The target was septation protein SpoVG from Heliobacterium: MKVTDVTIRKSFEDSDLEAIVSVTFNDYFVVHDIKIIKEQNNYYIEMPKHKRADGQLVNIASPTNPTVMQEITKAIIRAYQENAVSEDSMAKQD

The starting binder was an antibody Fv: VH: EVQLVQSGAEVKKPGASVKVSCKASGYTFTTHAMHWVRQAPGQGLEWMGRIIIYNGDTNYAQKFQGRVTMTRDTSISTAYMELSRLRSDDTAVYYCARGSITYWGQGTLVTVSS VL: QSVLTQPPSVSEAPRQRVTISCSGSSSNIERWDVHWYQQLPGKAPKLLIYYNNFREAGVSDRFSGSKSGTSASLAISGLQSEDEADYYCAAIGKRGSNAVFGGGTKLTVL

The site centred on the target helix carrying K74, I77, R78, Q81 and E82, and extended to the loop after it and to neighbours such as F12, K38, N41 and Y43. We'll mark the antibody's heavy and light chains H: and L:, numbering each sequentially; target residues have no prefix. Every structure and binding outcome here was predicted by computer, and none was measured. Each trial mutated the best design so far, the incumbent, and was judged against it.

## Trial 1: H:31, L:94, L:98

We began with T to D at position H:31, K to R at L:94 and N to S at L:98. The threonine had hydrogen-bonded to A84, backbone to backbone, and the lysine to the F12 backbone; the asparagine had no steady contact. In this variant, predicted binding was weaker. Both bonds survived, and L:R94 added a salt bridge with E18, so the new contacts did not explain the loss.

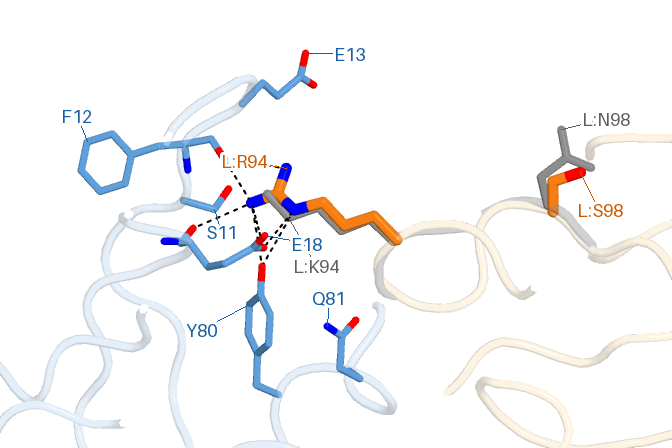
K to R at L:94 and N to S at L:98, with target F12, E18 and Y80; old side chains are gray, new ones orange and target residues blue. Throughout, dashed lines are the polar contacts of just the one model drawn; the text counts only contacts that most of the models share.

## Trial 2: L:51

Next came Y to M at position L:51, where the ring had rested against R78 and Q81. Following this mutation, predicted binding was enhanced, giving a new incumbent. Methionine lay against Y43, I77 and Q81, its flexible, nonpolar chain probably fitting this patch better.

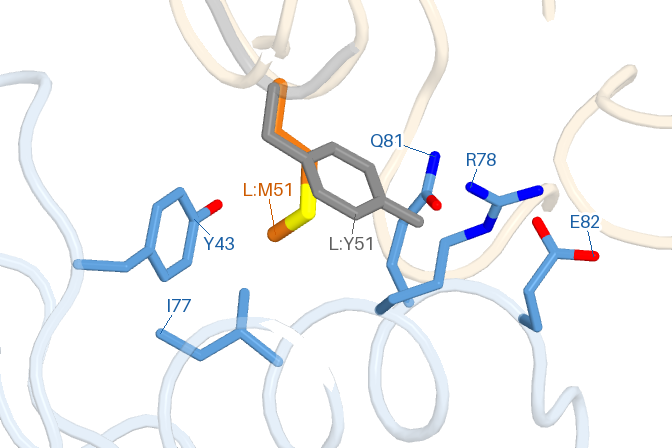
Y to M at L:51, with Y43, I77, R78 and Q81.

## Trial 3: H:31

With T to R at position H:31, we revisited the backbone bond to A84. This binder was predicted to hold about as tightly as the incumbent, which stayed. Arginine kept that bond and reached D5 and the V6 backbone. Perhaps its salt bridge with D5 barely repaid the cost of immobilizing a long side chain.

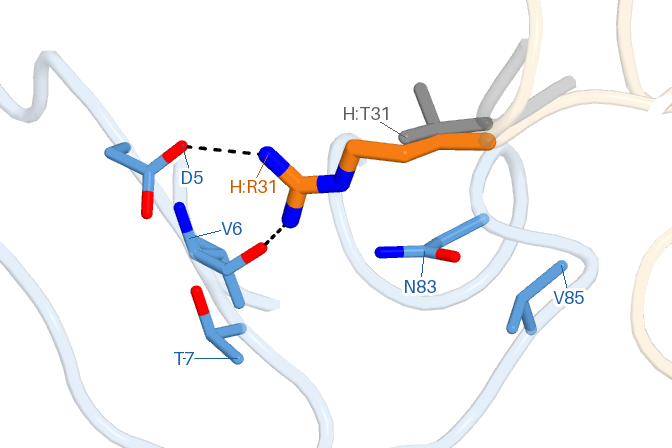
T to R at H:31, with D5 and V6.

## Trial 4: H:32

H to F at position H:32 replaced a ring that leaned on E82. The modelled association was about as strong as before, and the incumbent remained. Phenylalanine leaned on E82 too, suggesting either ring could serve.

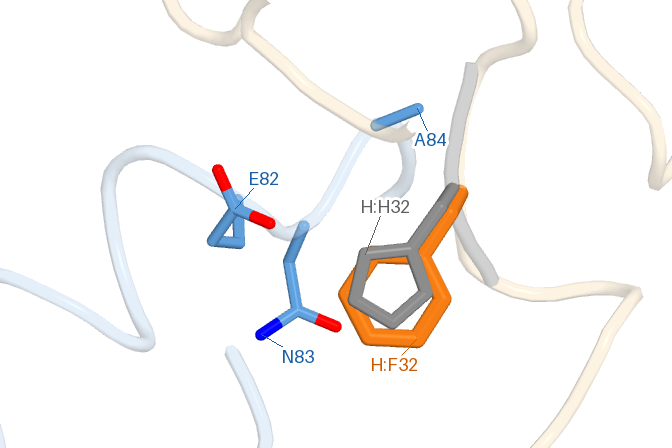
H to F at H:32, with E82.

## Trial 5: L:47

L to R at position L:47 changed a framework residue that only grazed R78. Predicted binding was enhanced, and this became the incumbent. Arginine hydrogen-bonded to Q81, while H:Y103 gained a bond to R78. These polar contacts apparently outweighed placing another positive charge near R78.

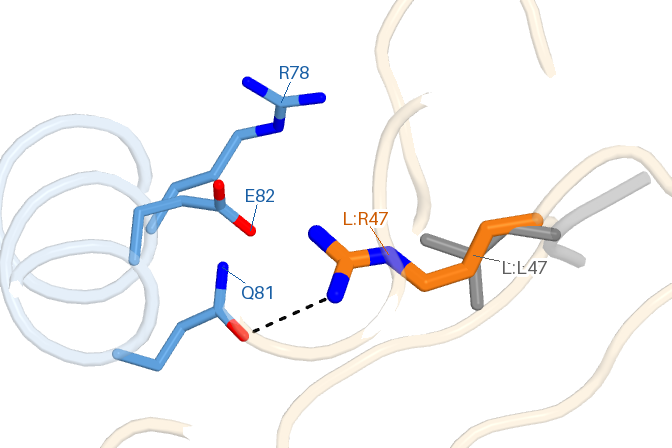
L to R at L:47, with R78, Q81 and E82.

## Trial 6: H:32, H:100, L:98

This trial combined H to F at position H:32, S to N at H:100 and N to S at L:98. The histidine had bonded to the E82 backbone, and the serine to both Q81 and E82; L:N98 had no lasting partner. The binder was predicted to hold far more loosely. H:F32 kept only its packing, and H:N100 hardly reached the helix. Lost hydrogen bonds were a plausible cause.

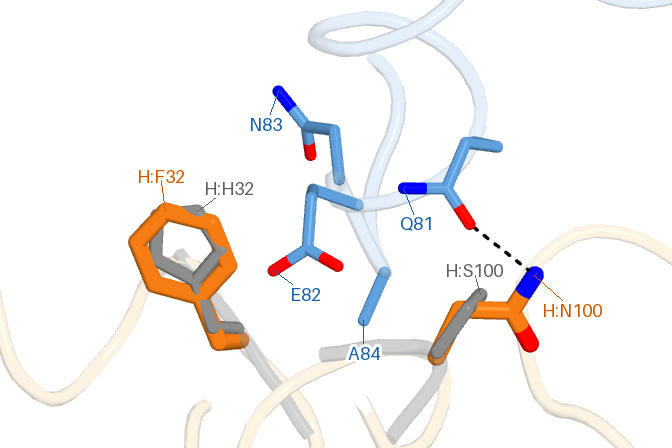
S to N at H:100 and H to F at H:32, with Q81 and E82.

## Trial 7: H:31, H:32, H:100

Here T to R at position H:31 joined H to F at H:32 and S to N at H:100, replacing residues bonded to A84, E82 and Q81. Computed binding was weaker. H:R31 again paired with D5, but the other two made no hydrogen bonds to the target, a loss the salt bridge apparently could not offset.

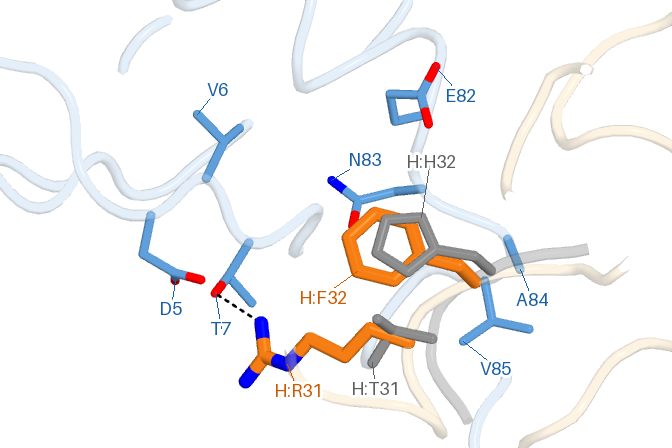
T to R at H:31 and H to F at H:32, with D5, E82 and A84.

## Trial 8: H:100

Then came S to N at position H:100 alone, testing the serine bonded to Q81 and E82. Predicted binding was reduced. Asparagine touched Q81 but made none of those bonds. It was probably too large to sit so close to the helix, which could explain part of the previous two losses.

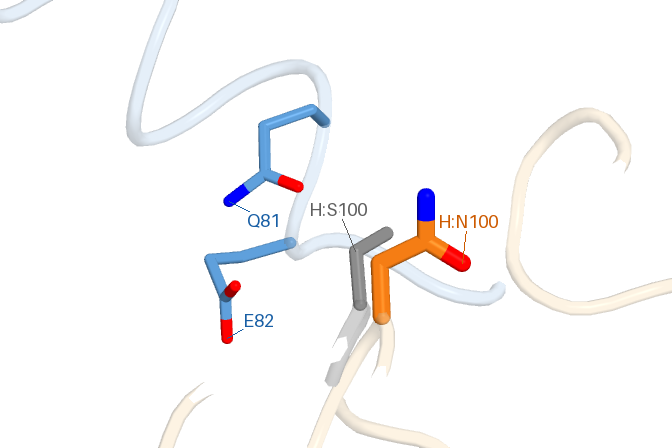
S to N at H:100, with Q81 and E82.

## Trial 9: H:102, L:50, L:53

The mutations were T to S at position H:102, Y to F at L:50 and N to T at L:53. The threonine had bonded to E82, the tyrosine had touched R78 and bonded to the K74 backbone, and the asparagine had bonded to N42. This binder was predicted to hold more tightly and became the incumbent. H:S102 kept the E82 bond, L:T53 lost contact, and L:F50 spread across K74, I77, R78 and Q81. That broader packing may have helped, though this trial could not apportion credit.

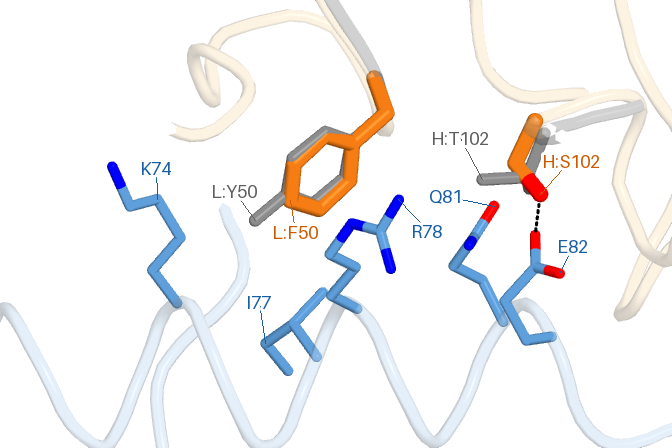
Y to F at L:50 and T to S at H:102, with K74, I77, R78, Q81 and E82.

## Trial 10: H:54, L:50, L:95

Next were Y to M at position H:54, F to I at L:50 and R to T at L:95. The tyrosine had covered V85 and M90, and the phenylalanine the helix face. The arginine had lain against I8, Y80, Q81 and N83 and bonded to S11 and the N83 backbone. Modelled binding was far weaker. H:M54 lost contact, L:I50 touched only R78, and L:T95 only A84. Shrinking three large side chains probably stripped away too much packing.

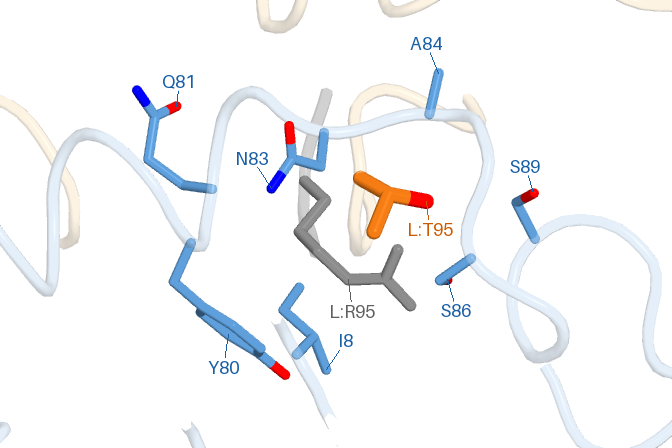
R to T at L:95, with I8, Y80, Q81, N83 and A84.

## Trial 11: L:51

M to Y at position L:51 restored the original residue where methionine touched Y43, I77 and Q81. Predicted binding was reduced. Tyrosine kept those neighbours and added Y80, so more contact did not mean a better fit. As in trial 2, flexibility seemed to suit this spot.

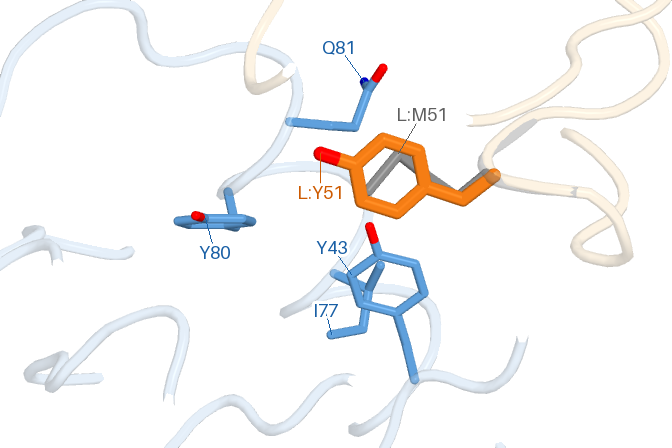
M to Y at L:51, with Y43, I77, Y80 and Q81.

## Trial 12: L:52

N to S at position L:52 changed a residue bonded to the N41 backbone. This binder was predicted to hold more loosely. Serine, probably too short, made no steady contact. The salt bridge from L:D33 to K38 and some L:F54 packing also vanished, suggesting asparagine had steadied its surroundings.

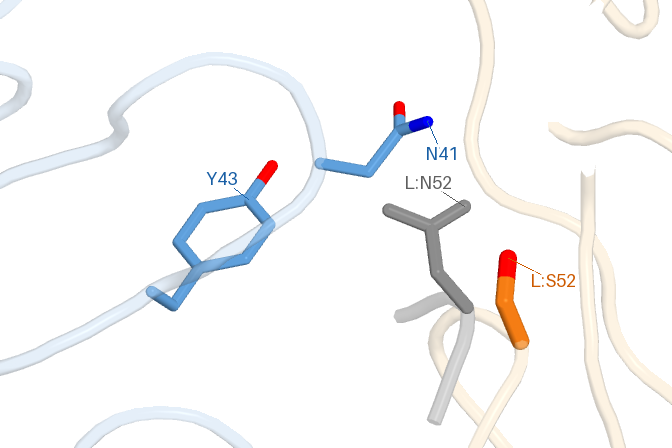
N to S at L:52, with N41 and Y43.

## Trial 13: H:103, L:50, L:94

This trial brought Y to P at position H:103, F to L at L:50 and K to R at L:94. The tyrosine had touched R78, the phenylalanine the helix face, and the lysine F12 and E13. Computed binding was far weaker. Proline lost contact, leucine reached only R78, and arginine swapped the E13 salt bridge for one with E18. H:S100 and H:S102 each lost a bond, so proline may have distorted their loop.

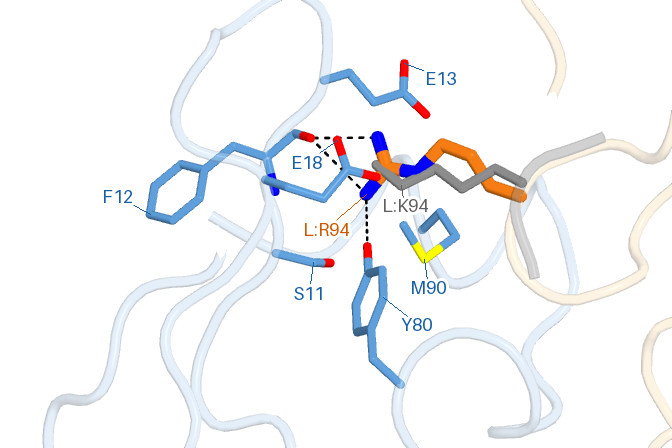
K to R at L:94, with F12, E13, E18 and Y80.

## Trial 14: H:30, H:54, L:95

We moved to T to I at position H:30, Y to F at H:54 and R to K at L:95. The threonine had no steady partner, the tyrosine covered V85 and M90, and the arginine spanned I8, S11, Y80, Q81 and N83. Predicted binding was reduced. H:I30 stayed clear and H:F54 kept its packing, but L:K95 reached only S11 and A84. Positive charge alone seemingly could not replace arginine's broad, flat tip.

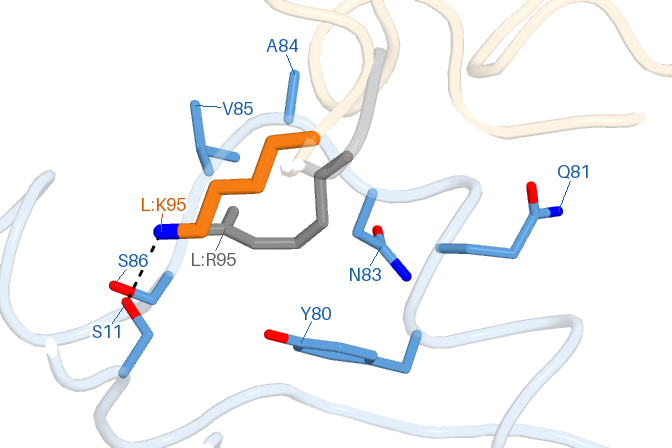
R to K at L:95, with S11, Y80, Q81, N83 and A84.

## Trial 15: H:98, L:94, L:95

Here we had R to N at position H:98, K to P at L:94 and R to T at L:95. The first two had formed salt bridges with E82 and E13 respectively, and the third had nestled beside Y80. The binder was predicted to hold more loosely. All three replacements made little or no contact, so lost charge pairing and packing probably both mattered.

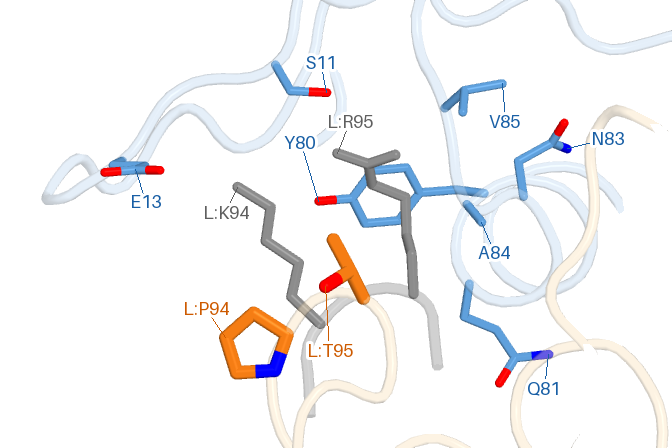
R to T at L:95 and K to P at L:94, with E13, Y80 and A84.

## Trial 16: H:102

S to K at position H:102 replaced a hydrogen-bond partner of E82. Modelled binding was far weaker. Lysine lost that bond and sat near R78, while H:S100 also lost its bond to E82. Crowding and repulsion were likely, since the small, neutral threonine and serine had both fitted.

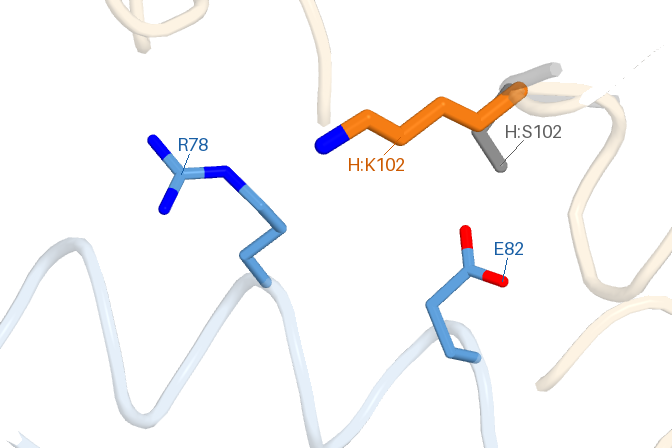
S to K at H:102, with R78 and E82.

## Trial 17: L:50

F to Y at position L:50 returned a hydroxyl to the ring covering K74, I77, R78 and Q81. Predicted binding was reduced. Tyrosine bonded to the K74 backbone but packed only against R78. Satisfying the hydroxyl probably pulled the ring from its better seat, supporting a role for phenylalanine in trial 9.

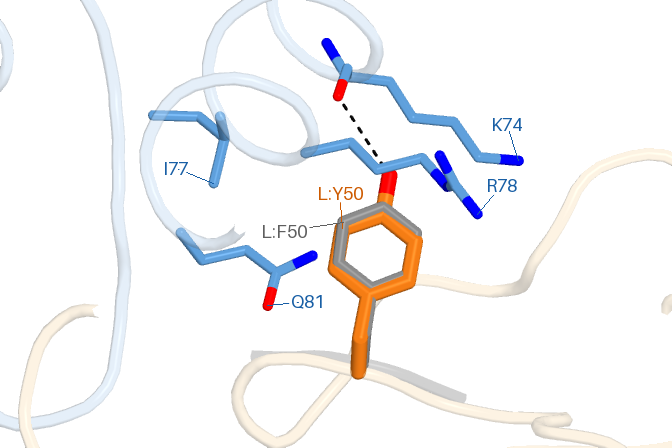
F to Y at L:50, with K74, I77, R78 and Q81.

## What the target wanted

The best design overall came from trial 9: VH: EVQLVQSGAEVKKPGASVKVSCKASGYTFTTHAMHWVRQAPGQGLEWMGRIIIYNGDTNYAQKFQGRVTMTRDTSISTAYMELSRLRSDDTAVYYCARGSISYWGQGTLVTVSS VL: QSVLTQPPSVSEAPRQRVTISCSGSSSNIERWDVHWYQQLPGKAPKRLIFMNTFREAGVSDRFSGSKSGTSASLAISGLQSEDEADYYCAAIGKRGSNAVFGGGTKLTVL

It carried L:R47, L:F50, L:M51, L:T53 and H:S102, and was predicted to bind far better than the start, with a confidently modelled interface.

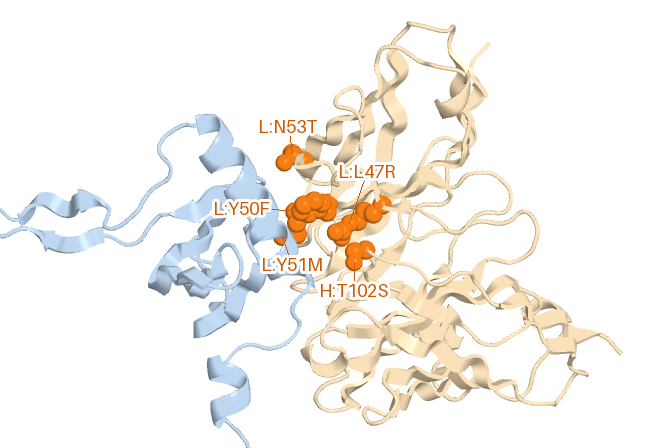
The final complex, target pale blue and binder pale orange, with mutated side chains as orange spheres.

The predictions favored nonpolar packing around I77, with phenylalanine at L:50 and flexible methionine at L:51. Around Q81 and E82, they favored small hydroxyl-bearing residues at H:100 and H:102, and arginine at L:47, which in the final design joined H:R98 in pairing with E82. They also favored asparagine at L:52, reaching the N41 backbone. H:Y54, L:K94 and L:R95 looked worth keeping, though they were changed only in combinations.

They disfavored tyrosine at L:50 or L:51, asparagine at H:100, lysine at H:102 and serine at L:52. Extra salt bridges at the periphery brought no evident predicted gain; a close fit along the helix appeared to matter more.